# Side-chain substitutions in a minibinder against a Vibrio DUF2251 protein

The target is a DUF2251 domain-containing protein from Vibrio.

Target sequence: MRQLVVSAHHSETVTPGKEFEVESVSPLERYQAVFEDNGVNGTFYLMDEKKDGNPIATAFVIYRQDTAPQGEGELSILWAADASKVALLYNGMAKAYFDFSTYTGTCQSEECASARFIEFHEWNESFMDHFLG

Starting minibinder sequence: SEVGEYLAERVQEETGVVVSFLKTPKGEEYLSFRINDNTLLSIRIKEVDGRFEITATAETRSSVETVSFTVSGAEEVTEEDIEAIADLIRRQ

In silico complex, binder last:
Amino acid sequence: MRQLVVSAHHSETVTPGKEFEVESVSPLERYQAVFEDNGVNGTFYLMDEKKDGNPIATAFVIYRQDTAPQGEGELSILWAADASKVALLYNGMAKAYFDFSTYTGTCQSEECASARFIEFHEWNESFMDHFLG
Amino acid sequence: SEVGEYLAERVQEETGVVVSFLKTPKGEEYLSFRINDNTLLSIRIKEVDGRFEITATAETRSSVETVSFTVSGAEEVTEEDIEAIADLIRRQ
């Protein structure tokens, strides 16, 4: 059984569709990840203090009102050992990934496929290798 | 902040957009209103010498459009300021 090898781990029990926010600041302090459910969408925001102008590097819509998971679940934000790769998990299943060192990322949901300010990659669960021993 | 809360309320009234309140690790307040395939919308609220510098930004892959103003508090935010932000949002 592989164990998590991470520099930071933040988990909370949440109820999708009921407004909430889960924050995690990277151990490098330059980066921040925030998951917000505003009652309409569940969105994973990636923030970089050194980005010119707007610190929001990108955001991934993980679910909308009609696709939100039902009931309580555990939402987790993990930072890899390098404190620059971050993953979003829900009930232990990977939902999104972003690498601040290369500005590349991906998410499982088709709704968040984006080429906005990052190089967007096809979803591949092997990125979890960055967070495992 | 009181200014951030007022802006969020007025933006919602004028545009229907529900904002997210975000803080950087350095404590700077940002409101995020809309993120879609093409555009990231935000308002930066920065306190300098007892005044608030407000910068609303619509950022795309190829462009940045900005509306800026400075106020001492929520009561100094004008209808013209609100309309400028609302127009920025509507153009997206």

All structures and outcomes described here are computed predictions, and none is a laboratory measurement.

## The binder's third strand and loops

The first variant carries L40K, on the binder's third strand, and its predicted binding is reduced relative to the starting design. L40 rests against the target's I56 and F117, whereas the lysine variant cannot be placed on the target with confidence. A charged side chain probably suits these hydrophobic neighbours poorly. The starting design remains the current lead.

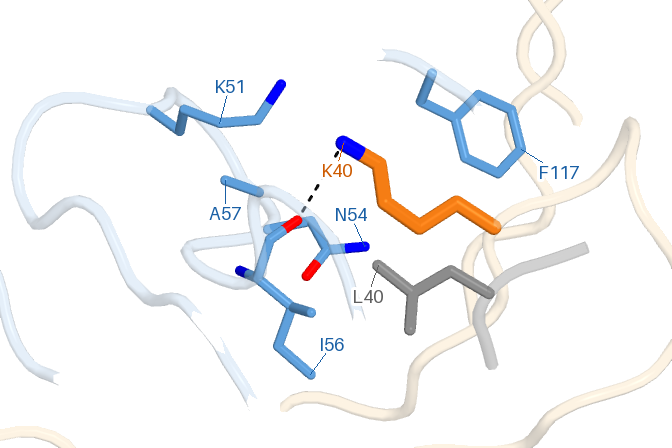
L40K, with the old side chain in gray, the new one in orange, and target residues including I56 and F117 in blue. Each close-up shows one of several predicted models, with close polar atoms joined by dashes; the text follows the consensus of the predictions, so the two can differ.

R61E, in a binder loop, is predicted to bind more weakly. The arginine only grazes the target's R116, F117 and I118, and with glutamate the binding arrangement becomes uncertain. Negative charge may be unwelcome here, although such light contacts do not show why.

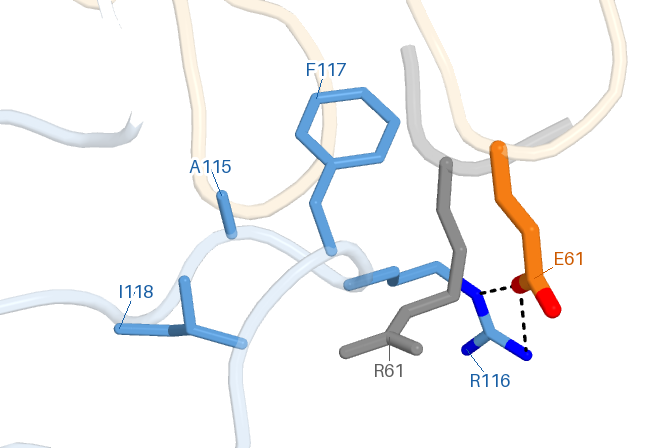
R61E beside target residues A115, R116, F117 and I118.

With the loop substitution N36Q, predicted binding is essentially unchanged. N36 has no consistent partner, and the longer glutamine just reaches the target's S114. Elsewhere, binder S20 gains a hydrogen bond to target N38 and binder S32 meets target Y45, while binder T24 loses its packing against target E49. The shifts bring no clear advantage, and N36 stays.

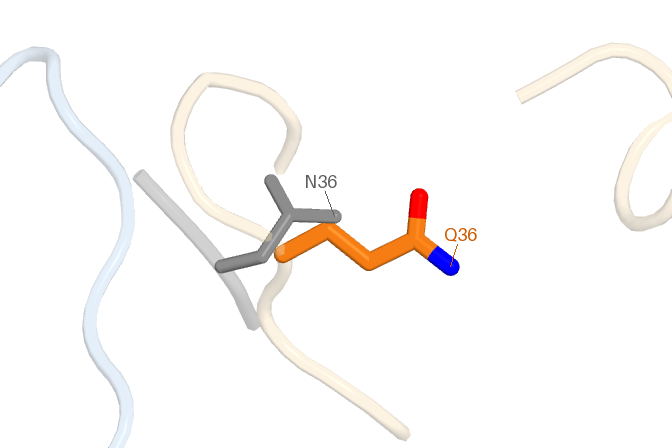
N36Q, with the old binder overlaid on the new pose and no target residue near enough to draw.

## The face of the binder's sheet

R34I, on the second strand, is predicted to bind far more tightly. Arginine makes no lasting contact with the target, but isoleucine settles against the target's A59 and V61. The likely explanation is that a branched hydrocarbon, well suited to a strand, covers this nonpolar patch better than a flexible, charged side chain.

The effects spread further. The backbone of binder V18 gains a hydrogen bond to target N38, binder S32 meets target Y45, and binder D37 forms a salt bridge with target R64, although binder L22 and T24 give up some packing. This variant becomes the current lead.

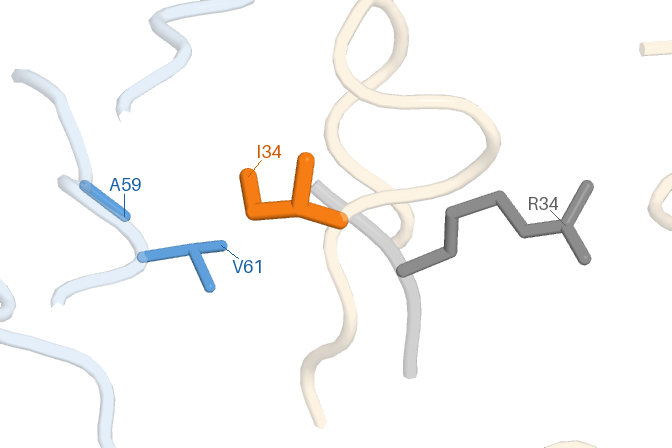
R34I with target residues A59 and V61, the old binder overlaid on the new pose.

On the same strand, S32W greatly reduces predicted binding. Serine sits against the target's Y45, while tryptophan also reaches M47, N54, P55 and I56. Meanwhile, binder V18 loses its hold on target N38 and V40, and binder I34 leaves target V61. The bulky ring may prop the surfaces apart, showing how a residue can add contacts of its own at the expense of the wider interface.

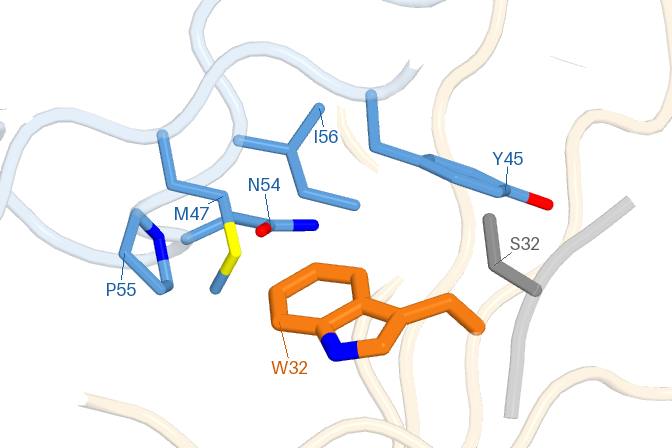
S32W among target residues Y45, M47, N54, P55 and I56.

The fourth-strand variant E59L is predicted to bind much more weakly. In the current lead, E59 forms a salt bridge with the target's R116 and lies against F117. Leucine keeps neither interaction and merely brushes the target's N54 and I56, while binder I34 loses target V61. The substitution appears to surrender a charge pairing without finding a hydrophobic seat in return.

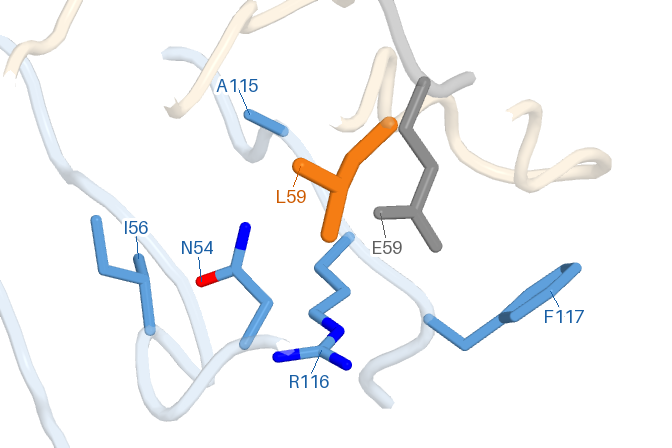
E59L with target residues including N54, I56, R116 and F117.

Predicted binding is improved by F33H, on the second strand. Phenylalanine and histidine both make only glancing contact with the target's N41 and Y45, so the contacts leave the gain unexplained. One possibility is that a smaller, more polar side chain is more comfortable beside these hydrogen-bonding groups. The current lead now carries R34I+F33H.

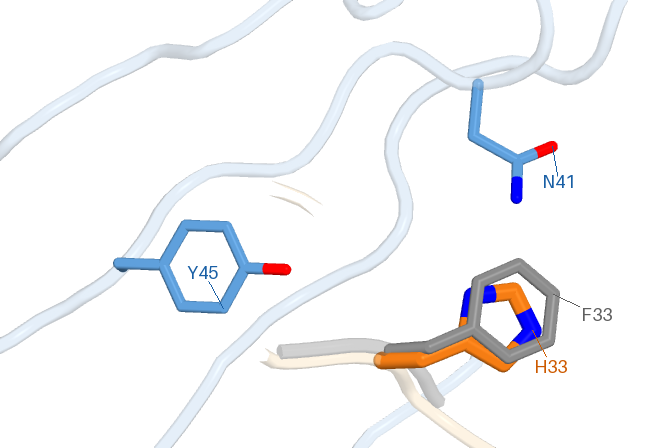
F33H next to target residues N41 and Y45.

## Around the target's E49–I56 loop

T24Y, on the binder's first strand, sharply reduces predicted binding. Threonine leans on the target's P55, and tyrosine keeps that contact while extending to M47 and E49. Its neighbours lose out: binder P25 parts from target Q32 and E49, and binder K26 also leaves E49. The large ring plausibly displaces the adjoining binder loop.

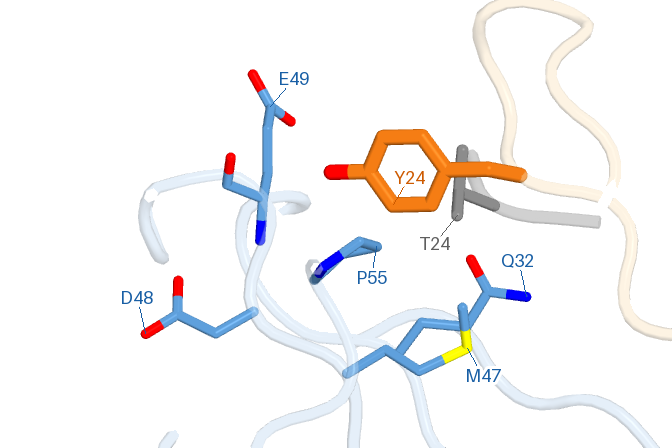
T24Y with target residues Q32, M47, D48, E49 and P55.

The variant with S42N, on the third strand, is predicted to bind more weakly. Both side chains hydrogen-bond to the target's N54, and asparagine adds some packing against it, but binder P25 loses contact with target E49. Serine may already be the length this bond needs, so that a longer side chain nudges the binder out of position.

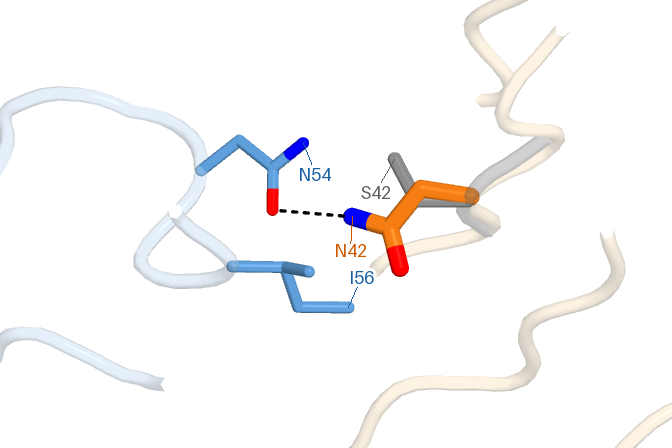
S42N beside target residues N54 and I56.

For Y30T, on the second strand, predicted binding is greatly reduced. The tyrosine lies against the target's P55, while threonine touches I56 instead. New polar contacts link binder R44 to the backbone of target G53 and binder E59 to target K51, but binder V18 separates from target N38 and V40. Aromatic rings often pair well with proline, and that pairing may help set the position of the whole sheet.

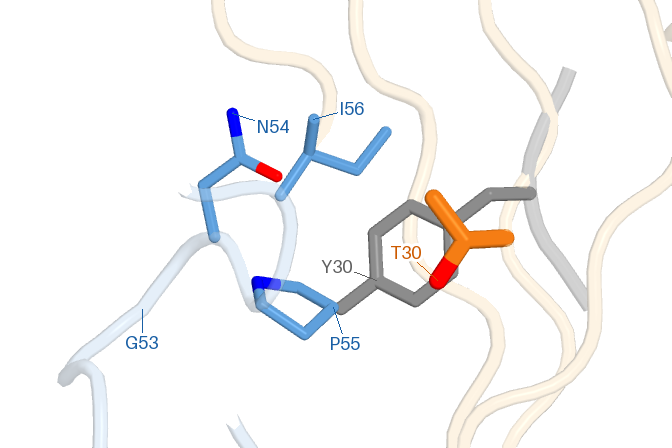
Y30T with target residues G53, N54, P55 and I56.

The charge reversal E59K reduces predicted binding. In this lead the glutamate rests against the target's F117, whereas lysine loses that contact and brings its positive charge close to the target's K51. Repulsion is a reasonable inference, but it cannot be the whole story at this position, since neutral leucine caused a larger drop against an earlier lead. Glutamate seems to offer both a suitable fit and a suitable charge.

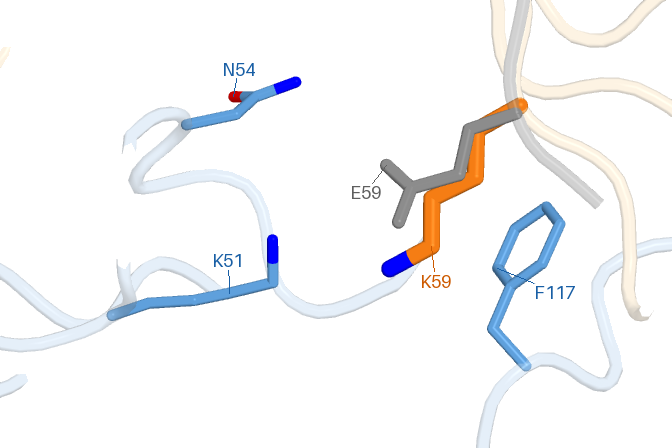
E59K near target residues K51, N54 and F117.

## The target's A59–V61 patch and the surrounding interface

With I34E, the binder is predicted to bind far more weakly. Isoleucine contacts the target's A59, V61, S114 and A115, and glutamate abandons these for packing and a salt bridge with the target's R116. Both arginine and glutamate thus rank well below isoleucine at position 34. This suggests that covering the nonpolar patch is worth more than the ion pair available nearby.

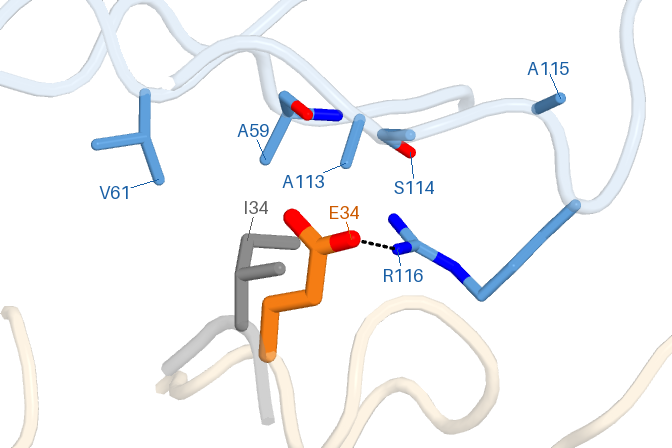
I34E with target residues including A59, V61 and R116.

P25Y, in the loop after the first strand, lowers predicted binding. Proline fits against the target's Q32 and E49, while tyrosine, despite its size, only skims E49. Binder S20 also loses packing with target E36, as does binder L22 with target I56. Proline's compact, rigid ring may hold the turn in a shape that matches the target.

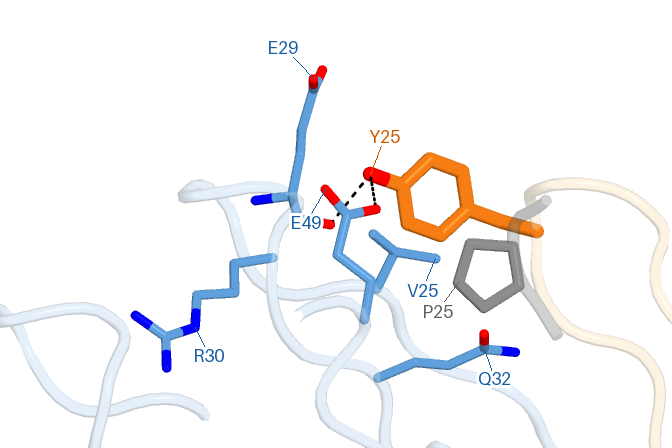
P25Y with target residues including V25, Q32 and E49.

R61Y leaves predicted binding about the same. Here the arginine lies along the target's R116 and hydrogen-bonds to the backbone of I118, whereas tyrosine makes only faint contact with R116. Those arginine contacts apparently contribute little, so the earlier result with R61E may owe more to adding glutamate than to removing arginine. The current lead keeps R61.

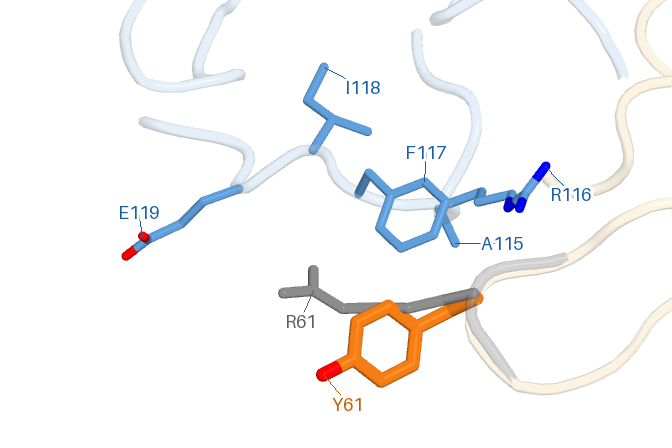
R61Y beside target residues A115 through E119.

## Along the target's N38–Y45 segment and near R64

The H33Q variant is predicted to bind more tightly. Where histidine only brushes the target's N41 and Y45, glutamine makes a hydrogen bond to the target's T43, although binder L40 loses contact with target F117. The order at position 33, glutamine above histidine above phenylalanine, fits a preference for a polar side chain flexible enough to reach a partner. The current lead becomes R34I+F33Q, written relative to the start.

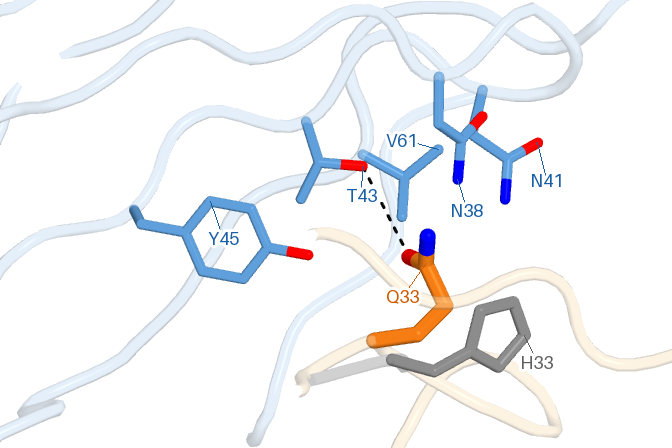
H33Q with target residues including N41, T43 and Y45.

Predicted binding is effectively unchanged by V18A, in the loop before the first strand. Alanine preserves the backbone hydrogen bond to the target's N38 and the contact with V40, giving up only valine's packing against N38. Binder L40 also regains target F117. A backbone bond does not need a particular side chain, which may explain the tolerance. V18 is retained.

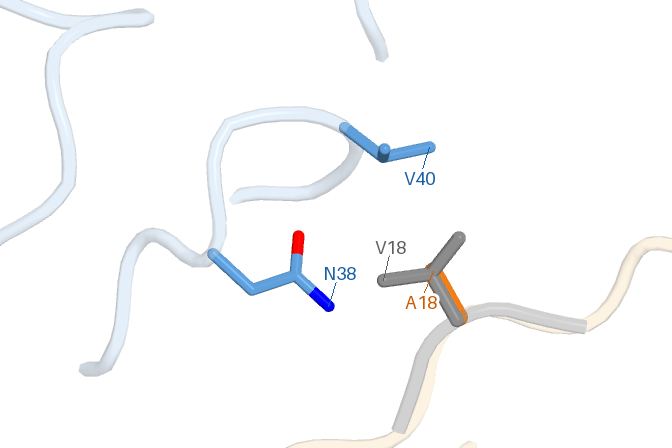
V18A beside target residues N38 and V40.

S32L is predicted to bind much more weakly. In the current lead, S32 nestles against the target's Y45 and makes a backbone hydrogen bond to it. Leucine still touches Y45 and reaches target I56, but that hydrogen bond disappears, along with the one from binder Q33 to target T43. Binder Y30 also loses target I56. Together with S32W, this suggests that there is room only for a small residue at position 32.

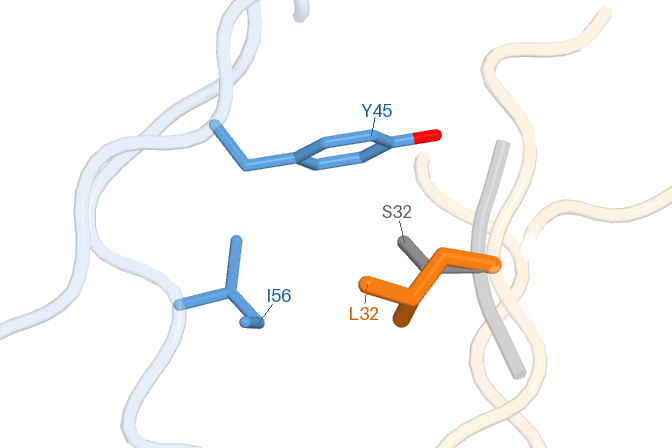
S32L with target residues Y45 and I56.

With V18M, predicted binding is reduced. Like alanine, methionine keeps the backbone hydrogen bond to the target's N38 and the contact with V40 while losing the packing against N38. These contacts therefore do not explain why the two substitutions fare differently. A long, flexible side chain may simply be harder to accommodate than valine or alanine.

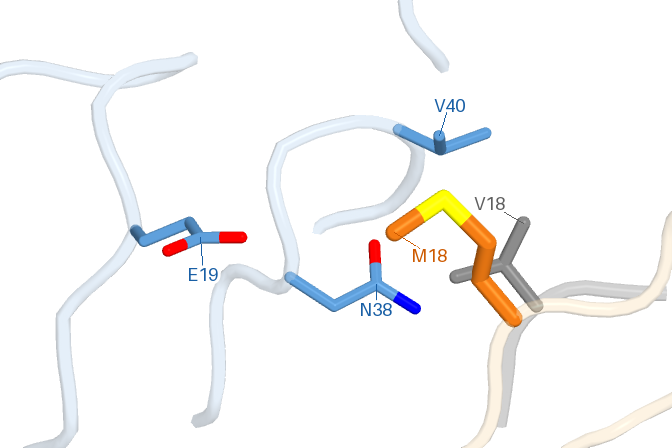
V18M with target residues E19, N38 and V40.

The loop variant D37I is predicted to bind more weakly. Aspartate forms a salt bridge with the target's R64 and touches A113. With isoleucine, these give way to a hydrogen bond between the binder's backbone and that of target S114, and binder Q33 loses its bond to target T43. The new backbone contact seems too little to replace the charge pairing.

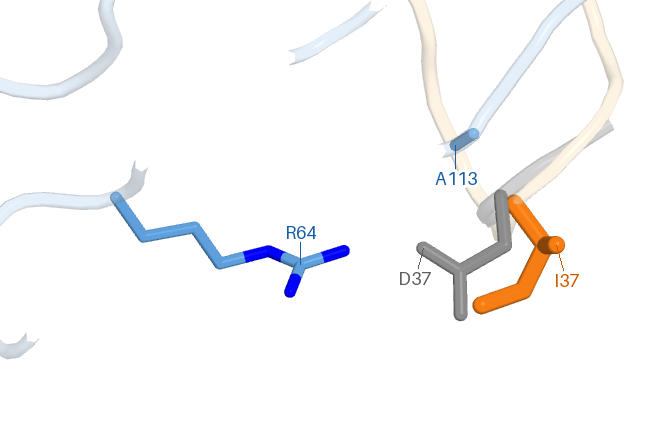
D37I near target residues R64 and A113.

## The interface as a whole

The best design in the series carries R34I+F33Q and is predicted to bind far more tightly than the starting design, with a confidently modelled interface.

Final sequence: SEVGEYLAERVQEETGVVVSFLKTPKGEEYLSQIINDNTLLSIRIKEVDGRFEITATAETRSSVETVSFTVSGAEEVTEEDIEAIADLIRRQ

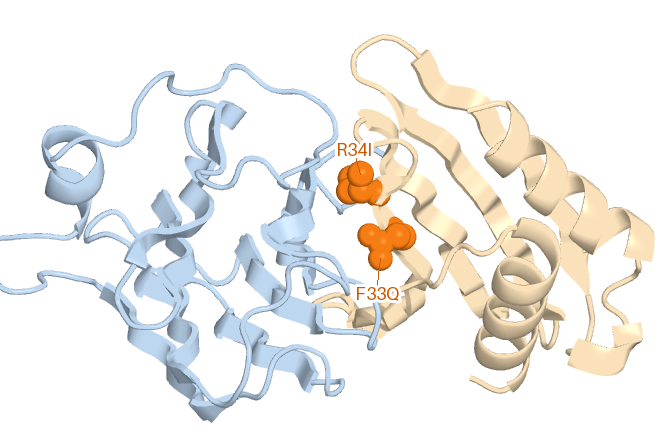
The final complex, with the target in pale blue, the binder in pale orange and the side chains that differ from the start as orange spheres.

The predictions favor a binder whose second strand matches the target residue by residue. Position 34 does best with a hydrophobic side chain, here isoleucine, over the target's A59 and V61. Position 33 prefers a polar one, with glutamine reaching target T43. A small serine at 32 suits target Y45, and an aromatic tyrosine at 30 suits target P55.

Around that strand, the predictions favor leucine at 40 against target I56, serine at 42 bonding to target N54, aspartate at 37 paired with target R64, and a compact threonine and proline at 24 and 25. Glutamate is preferred at 59, although its contacts vary between models. Position 18 accepts valine or alanine while its backbone bonds to target N38. Binder S20 and L22 also engage target Y45, but no variant tests them.

The changes to avoid, on these predictions, are charge at 34 or 40, added bulk at 18, 24, 25, 32 or 42, loss of the ring at 30, loss of the acids at 37 and 59, and glutamate at 61. This target appears to reward side chains that match the local chemistry and leave room for their neighbours to keep their own contacts.